Researcher: The target is an SRPBCC family protein from Nocardia brasiliensis.

Target sequence: MASVRKELVVDADPAEIWDIIRDFADGPTRMAPGFAVRSALAEPGYRVVDFADGSVLRERLVVIEENERRFVYSIVGGSVTPEHNNACMQVFPHGDGQTRFVWTHDVLPDALAEPFGAAMDNGLAVFGRSISTSTL

Starting nanobody, numbered sequentially along the chain: QVQLQESGGGLVQAGGSLRLSCKASGIVSSIYKRTWYRQAPGKERELVALIYSDGGIFTVDSVKGRFTISRDNVQNTVYLEMNNLKPEDTAVYYCNAVIGRDYDDYWGQGTQVTVSS

Predicted starting complex, target first:
């Protein structure tokens, strides 16, 4: 089992960031427009997310914890089908008017950690730019 | 099983045009999207254009305005109309389909496009 953790501090209130993250249907395209190019509900509890490189992920909702601003999902199919995946996005206050965003993926096989980490870096770069150029 | 077969590749002079076709055969019950990729020698495979089941289209900037994806749902065929071809468009072009509840990928064998200067 390998685990990848990425963090980003953004200049927006935690509630504004959480409103994006908690949106299971549209969150990915709101979070990272241009990196995620389409997101939609499939059957109940699942979404399908398309990326600019042509890849597709089918993701199962695990839990939304409103009080903790914690969103947990799992990649279950598409361009990659991990043996195991648990992904968590969590939103924390970071001083006045800022948010610390924490994103983890736990994966099997371990070889998925590197490509997942690279994709997460690319997504966070878009997320950071999107927040910097937007009033939300 | 789904099988994809590309056709329409060949040799063409710069500024010329080609139309690629990709016919899907087999049990094709839940197509999510159809995509053209290309791979030049020594390069990674890259997305060119795609069309979703609802008709939504995406085309990469490097070919936008020159390449057009379209489809014929009766014949289960997608097309890539390539105009104003340049030597840098030389590649093997692959079609791809994402199908079913598990969003499985299916790939054709590829068709060569060669653009001479």
């Amino acid at each position: 089992m390998a685990s990848v953790r990425k963090e980003l501090v953004v200049d927006a209130d935690p509630a504004e960031i959480w409103d994006i993250i908690r949106d299971f249907a549209d969150g990915p395209t709101r979070m990272a427009p241009g990196f995620a190019v389409r997101s939609a509900l499939a059957e109940p509890g699942y979404r399908v997310v398309d990326f600019a490189d042509g890849s597709v992920l089918r993701e199962r909702l695990v839990v939304i914890e409103e009080n903790e601003r914690r969103f947990v999902y799992s990649i279950v199919g598409g361009s990659v089908t991990p043996e195991h995946n648990n992904a968590c996005m969590q939103v924390f206050p970071h001083g006045d008017g800022q948010t610390r965003f924490v994103w983890t993926h736990d994966v099997l096989p371990d070889a998925l950690a590197e490509p997942f980490g690279a994709a997460m870096d690319n997504g966070l770069a878009v997320f950071g730019r999107s927040i910097s150029t937007s009033t939300l | 099983q789904v099988q994809l077969q590309e056709s329409g590749g060949g040799l063409v002079q710069a500024g010329g045009s080609l139309r690629l076709s990709c016919k899907a055969s087999g049990i094709v019950s839940s197509i999510y999207k159809r995509t053209w990729y290309r791979q030049a020698p020594g390069k990674e495979r890259e997305l060119v254009a795609l069309i979703y089941s609802d008709g939504g289209i995406f085309t990469v900037d490097s070919v936008k305005g020159r390449f057009t994806i379209s489809r014929d749902n009766v014949q289960n065929t997608v097309y890539l109309e390539m105009n104003n071809l340049k030597p840098e468009d030389t590649a093997v072009y692959y079609c791809n389909a994402v199908i079913g509840r598990d969003y499985d990928d299916y790939w054709g064998q590829g068709t060569q496009v060669t653009v001479s200067s």

Modeller: All structures and outcomes here are computed rather than measured, so experiments might show something different.

Researcher: Is p.Lys33Arg likely to harm binding?

Modeller: No, it is predicted to help. In the binder's CDR1, Lys33 forms a salt bridge with target Asp50 and a hydrogen bond to the backbone of target Gly54. Arginine keeps both and rests against Gly54 instead of Val56, which binder Tyr32 also stops touching. Its broad guanidinium group may span the carboxylate and the backbone more comfortably than lysine's single amine. This becomes the best design so far.

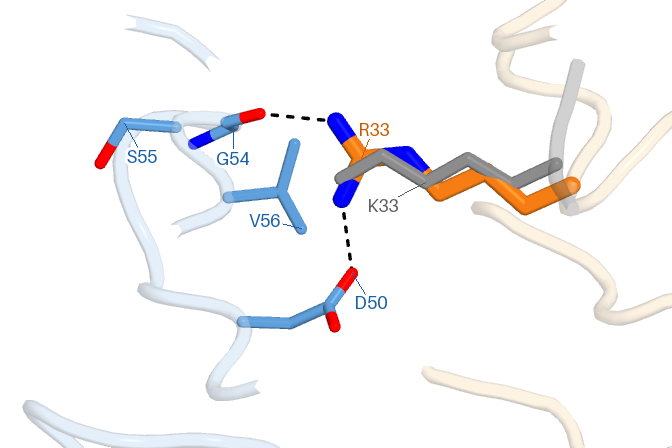
The p.Lys33Arg site with target Asp50, Gly54 and Val56, showing the old side chain in gray, the new one in orange and target residues in blue. The close-ups each come from a single predicted structure, whose polar contacts are dashed; the text follows the consensus of the predictions, so the two can differ.

Researcher: How does p.Tyr32Ser compare with the best design so far in affinity?

Modeller: It is predicted to fall far short. Binder Tyr32, also in CDR1, lies against target Asp50 and hydrogen-bonds to it. With serine, no reliable bound arrangement emerges. Serine still has a hydroxyl, but probably lacks the reach to place it and the ring to cover the surface. Tyr32 stays.

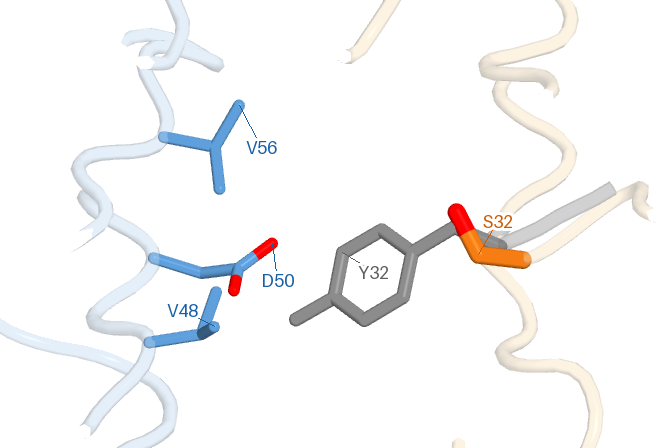
The p.Tyr32Ser variant laid onto the earlier design's pose, with target Val48, Asp50 and Val56.

Researcher: Predict the effect of p.Phe58Tyr + p.Arg101Glu on complex formation.

Modeller: It is predicted to be disfavoured. In CDR2, tyrosine retains Phe58's contact with target Val37. In CDR3, Arg101 pairs with target Glu43, despite lying near the positive target Arg58, whereas glutamate finds no lasting partner. Binder Tyr32 and Leu47 gain contacts with target Val56 and Ala52, respectively. The lost salt bridge is a plausible cause, though the added hydroxyl could contribute. Neither mutation is kept.

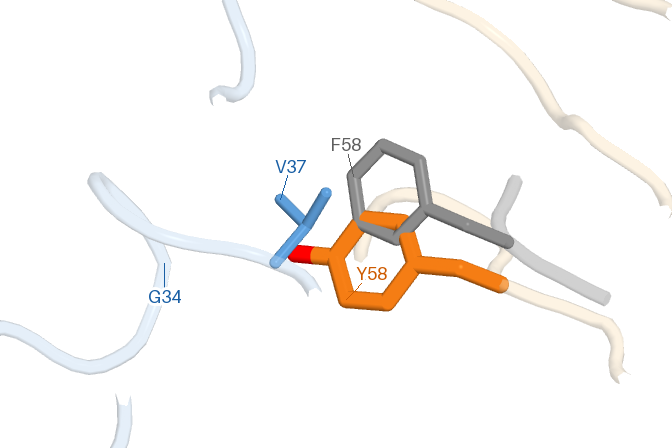
The p.Phe58Tyr site with target Gly34 and Val37.

Researcher: Would p.Arg33Lys + p.Tyr52Ser be harmful?

Modeller: Yes, the predicted loss is large. Lys33 keeps the bonds to target Asp50 and Gly54 but no longer nestles against Gly54, and binder Tyr32 touches target Val56 again. In CDR2, Tyr52 covers target Arg38 and Asp50 and hydrogen-bonds to Asp50, while serine offers only a hydrogen bond to Arg38. Losing the ring probably compounds the cost of undoing the first mutation, so both are discarded.

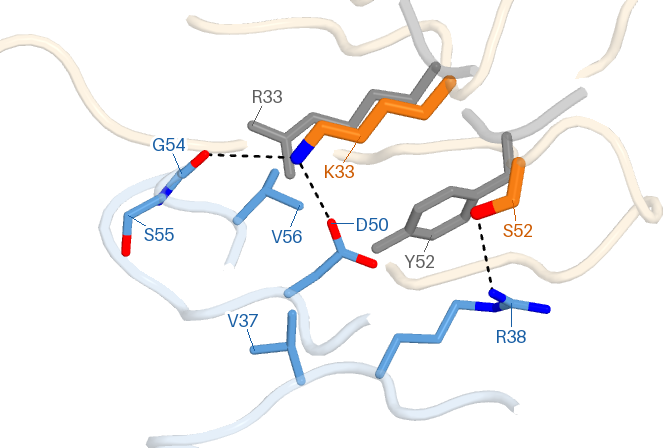
The p.Arg33Lys + p.Tyr52Ser sites with target Arg38, Asp50, Gly54 and Val56.

Researcher: How does p.Asp54Gln + p.Tyr103His measure up?

Modeller: Its predicted affinity is far lower. Binder Asp54 in CDR2 forms a salt bridge with target Arg38, and Tyr103 in CDR3 lies across target Val48, Val56, Arg58 and Gly78. The variant has no dependable placement on the target. Glutamine removes the charge, and histidine is a smaller, more polar cover for two valines. Either could be responsible, and neither is adopted.

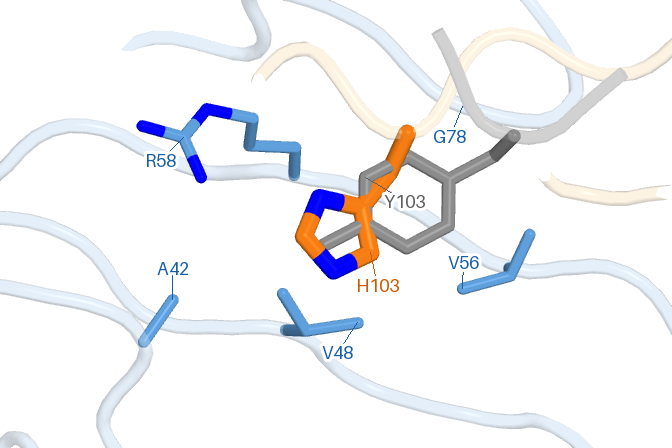
The p.Tyr103His site with target Val48, Val56, Arg58 and Gly78.

Researcher: What should p.Arg33Tyr do to complex formation?

Modeller: It is predicted to disfavour it strongly, leaving the binding geometry uncertain. Tyrosine can donate a hydrogen bond, but cannot replace arginine's salt bridge with target Asp50, and its rigid ring may fit poorly beside Gly54. This single mutation suggests that the position needs a flexible, positive side chain. Arg33 remains.

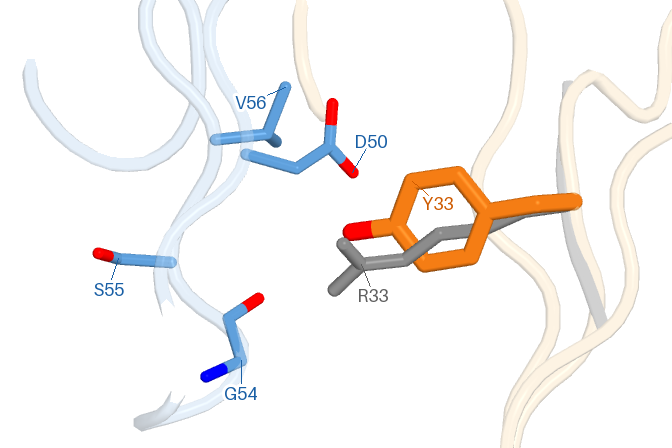
The p.Arg33Tyr variant laid onto the earlier design's pose, with target Asp50, Gly54 and Val56.

Researcher: Is p.Tyr32Trp + p.Arg101Lys likely to hurt?

Modeller: Yes, it is expected to hurt badly. Although both swaps look conservative, no convincing complex is predicted. Tryptophan is bulkier and lacks the hydroxyl that Tyr32 offers target Asp50. Lysine keeps the charge but may not reach target Glu43 as Arg101 does. Their effects cannot be separated, and both are dropped.

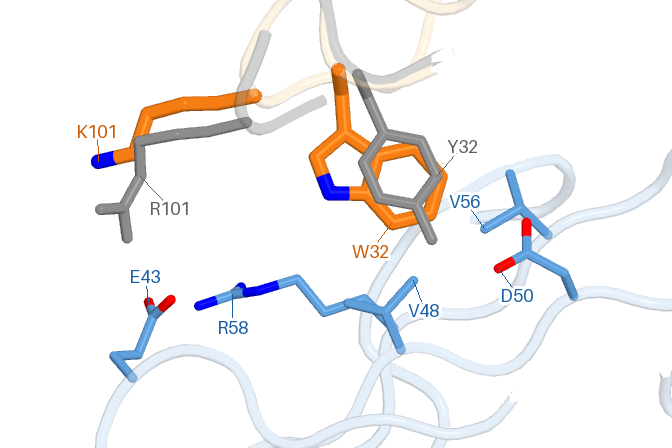
The p.Tyr32Trp + p.Arg101Lys sites with target Glu43, Asp50 and Arg58.

Researcher: Where does p.Tyr52Ile + p.Phe58Ile stand against the best design so far?

Modeller: Far below it in predicted affinity, and without a trustworthy docking position. The pair removes two CDR2 rings, Tyr52 against target Arg38 and Asp50, and Phe58 against target Val37. Isoleucine is hydrophobic, but has no flat face and cannot hydrogen-bond to Asp50, so hydrophobicity alone seems insufficient for at least one site. Both rings stay.

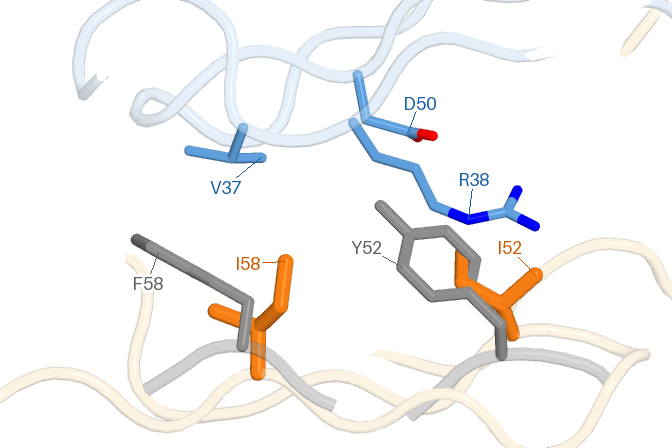
The p.Tyr52Ile + p.Phe58Ile sites with target Val37, Arg38 and Asp50.

Researcher: What do you predict for the complex with p.Arg33Leu + p.Phe58Glu?

Modeller: Its formation is predicted to be strongly disfavoured, and the nanobody finds no clear position. Leucine cannot make Arg33's bonds to target Asp50 and Gly54, while glutamate puts a charge where Phe58 meets the nonpolar target Val37. Both look like chemical mismatches, though their shares of the loss are unknown. Neither goes forward.

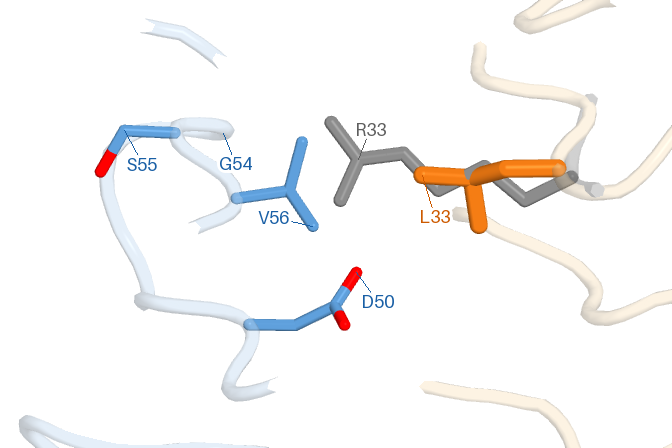
The p.Arg33Leu mutation, with the variant laid onto the earlier design's pose, beside target Asp50, Gly54 and Val56.

Researcher: Is p.Tyr52Trp + p.Val98Leu likely to be detrimental?

Modeller: No, it is predicted to be beneficial. Trp52 preserves tyrosine's contacts with target Arg38 and Asp50, including the hydrogen bond, and extends to Val37. Its indole offers a wider face while retaining a hydrogen-bond donor. In CDR3, Val98 has no persistent target contact, and leucine only grazes target Val56. The contacts point toward tryptophan, but no variant isolates it. Both mutations enter the best design so far.

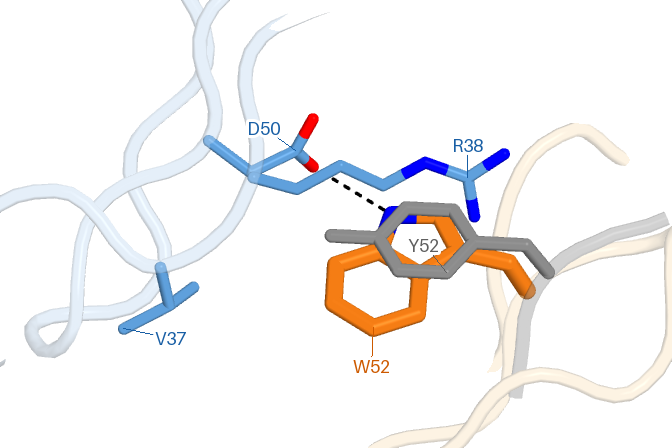
The p.Tyr52Trp site with target Val37, Arg38 and Asp50.

Researcher: How does p.Arg33Thr + p.Trp52Tyr compare in affinity?

Modeller: It is predicted to be much weaker, with no credible bound model. Threonine is short and uncharged, unlikely to link target Asp50 and Gly54 as Arg33 does. Tyrosine offers less surface than Trp52 toward target Val37. Since earlier designs accommodate Tyr52, threonine is the likelier culprit. The best design so far is unchanged.

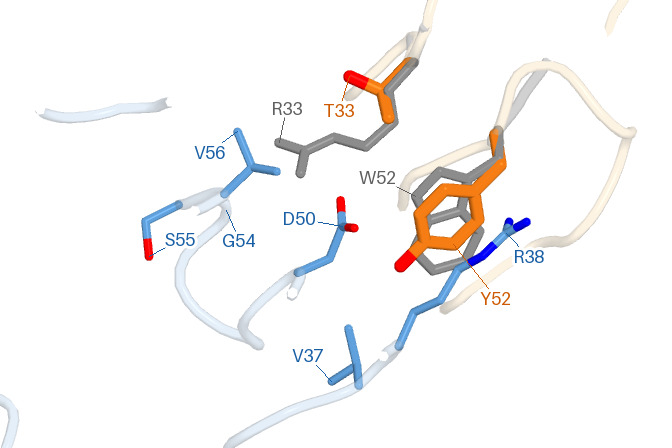
The p.Arg33Thr + p.Trp52Tyr variant laid onto the earlier design's pose, with target Val37, Arg38, Asp50 and Gly54.

Researcher: Predict how p.Phe58Tyr + p.Leu98Gly affects complex formation.

Modeller: The prediction is strongly unfavourable, and the bound orientation is unresolved. Binder Phe58 now touches target Val37 and Ala52, a nonpolar spot that may not welcome a hydroxyl, although an earlier Tyr58 variant does keep the Val37 contact. Leu98's glancing touch on target Val56 explains little, but glycine could loosen the base of CDR3. Both mutations are set aside.

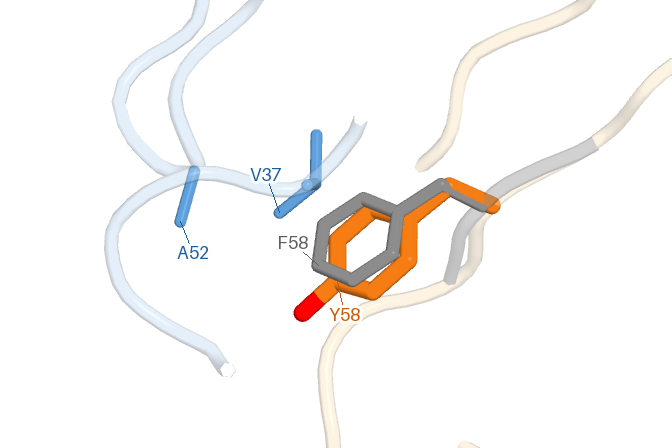
The p.Phe58Tyr mutation, with the variant laid onto the earlier design's pose, beside target Val37 and Ala52.

Researcher: Would p.Arg33Lys + p.Tyr103Pro damage binding?

Modeller: Yes, severely according to the prediction, which gives no reliable complex. Lysine is the less favoured partner for target Asp50 and Gly54, but still reaches them in the starting design. That casts more suspicion on proline, which removes the Tyr103 ring from target Val48 and Val56 and constrains the CDR3 backbone. Neither is retained.

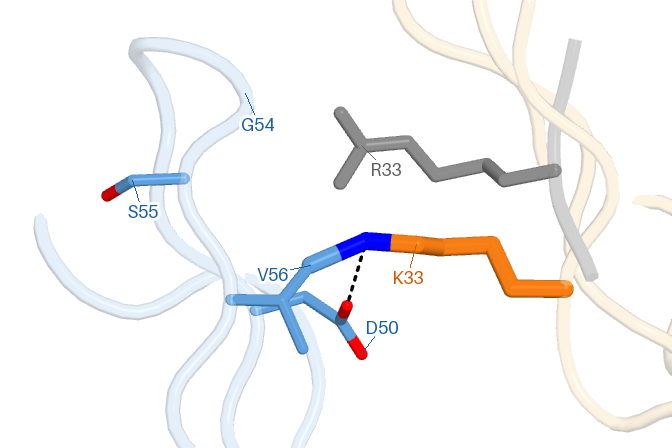
The p.Arg33Lys site with target Asp50, Gly54 and Val56.

Researcher: How does p.Arg34Met + p.Tyr103Phe compare with the best design so far?

Modeller: It outperforms it in predicted affinity. In the preceding design Tyr103 touches only target Val48 and Val56, while Phe103 also meets Arg58 and Gly78. Binder Arg101 gains a backbone hydrogen bond with target Arg58. A ring without the hydroxyl may settle better on this largely nonpolar patch. Neither arginine nor methionine at CDR1 position 34 steadily contacts the target, but an indirect contribution remains possible. Both mutations are carried forward.

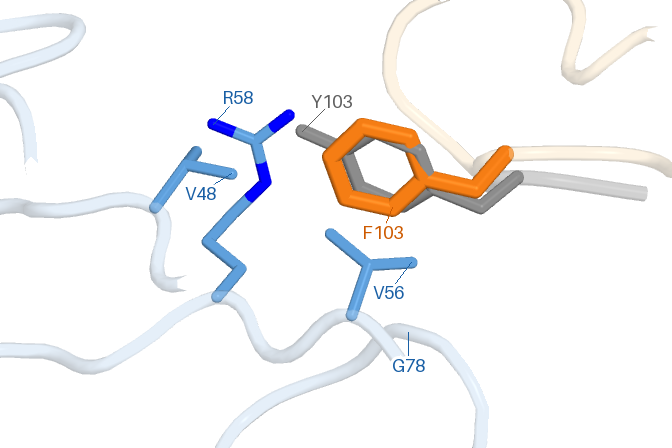
The p.Tyr103Phe site with target Val48, Val56, Arg58 and Gly78.

Researcher: What is the outlook for complex formation with p.Tyr32Arg + p.Phe58Trp?

Modeller: It is predicted to be strongly disfavoured. Arginine might seem a natural partner for target Asp50, yet Arg32 loses tyrosine's hydrogen bond and contact there and merely brushes target Val48. Trp58 touches target Val37 and Ala52, just as phenylalanine does. The visible loss is at position 32, though tryptophan's bulk may also cost something. Neither is kept.

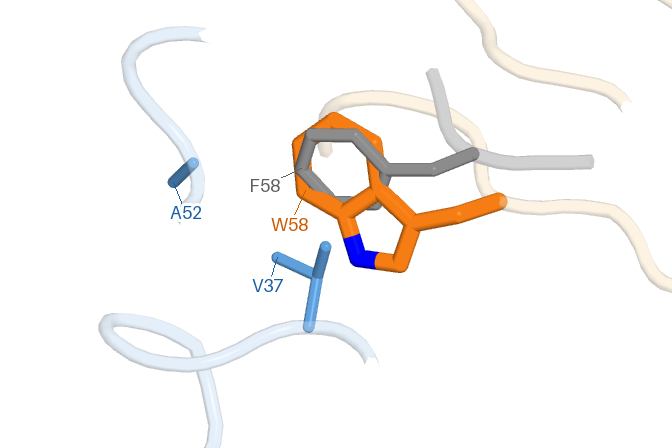
The p.Phe58Trp site with target Val37 and Ala52.

Researcher: Is p.Arg101Gly + p.Phe103Glu likely to be harmful?

Modeller: Yes, a large loss is predicted. Gly101 gives up the salt bridge with target Glu43 and the backbone hydrogen bond with target Arg58, which it now hardly touches. Glu103 retains only target Gly78, leaving Val48, Val56 and Arg58. CDR3 thus loses both its charge pairing and its hydrophobic cover, which probably explains the result. Both mutations are rejected.

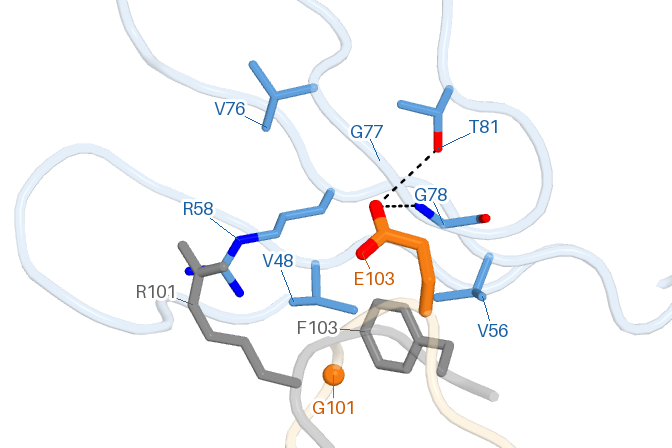
The p.Arg101Gly + p.Phe103Glu sites with target Val48, Val56, Arg58 and Gly78.

Researcher: Which design is best overall?

Modeller: The one carrying p.Lys33Arg + p.Arg34Met + p.Tyr52Trp + p.Val98Leu + p.Tyr103Phe. It is predicted to bind far better than the starting nanobody, and its interface is modelled with confidence.

Final sequence: QVQLQESGGGLVQAGGSLRLSCKASGIVSSIYRMTWYRQAPGKERELVALIWSDGGIFTVDSVKGRFTISRDNVQNTVYLEMNNLKPEDTAVYYCNALIGRDFDDYWGQGTQVTVSS

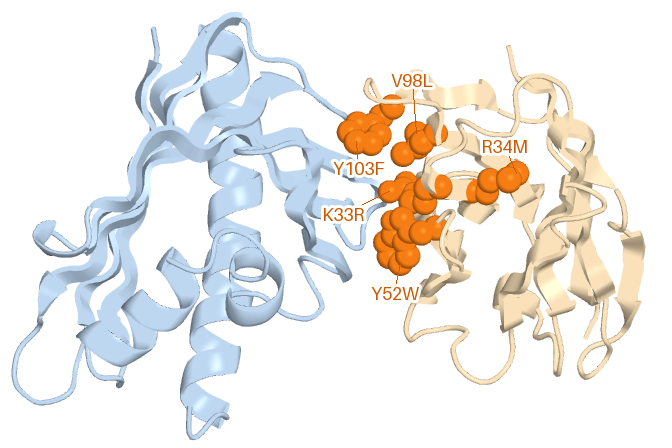
The whole final complex, with the target pale blue, the binder pale orange and side chains that differ from the start as orange spheres.

Researcher: What does this target want from a binder?

Modeller: The predictions favour surrounding target Asp50 with binder Tyr32, Arg33 and Trp52: two rings that donate hydrogen bonds, and a positive side chain that also reaches the Gly54 backbone. On the nonpolar patches, they favour Phe58 against target Val37 and Ala52, and Phe103 across target Val48 and Val56, extending to Arg58 and Gly78. Binder Asp54 and Arg101 supply opposite charges for target Arg38 and Glu43, while framework Leu47 rests on target Asp53.

The predictions argue against shrinking Tyr32, removing the charge at binder position 33, breaking the other salt bridges, or trading the interface rings for small, branched or charged side chains. Larger rings are not automatically favoured, as the variants with Trp32 or Trp58 fare poorly. Only positions 32 and 33 are changed on their own, so the other preferences are inferred from paired mutations and their contacts.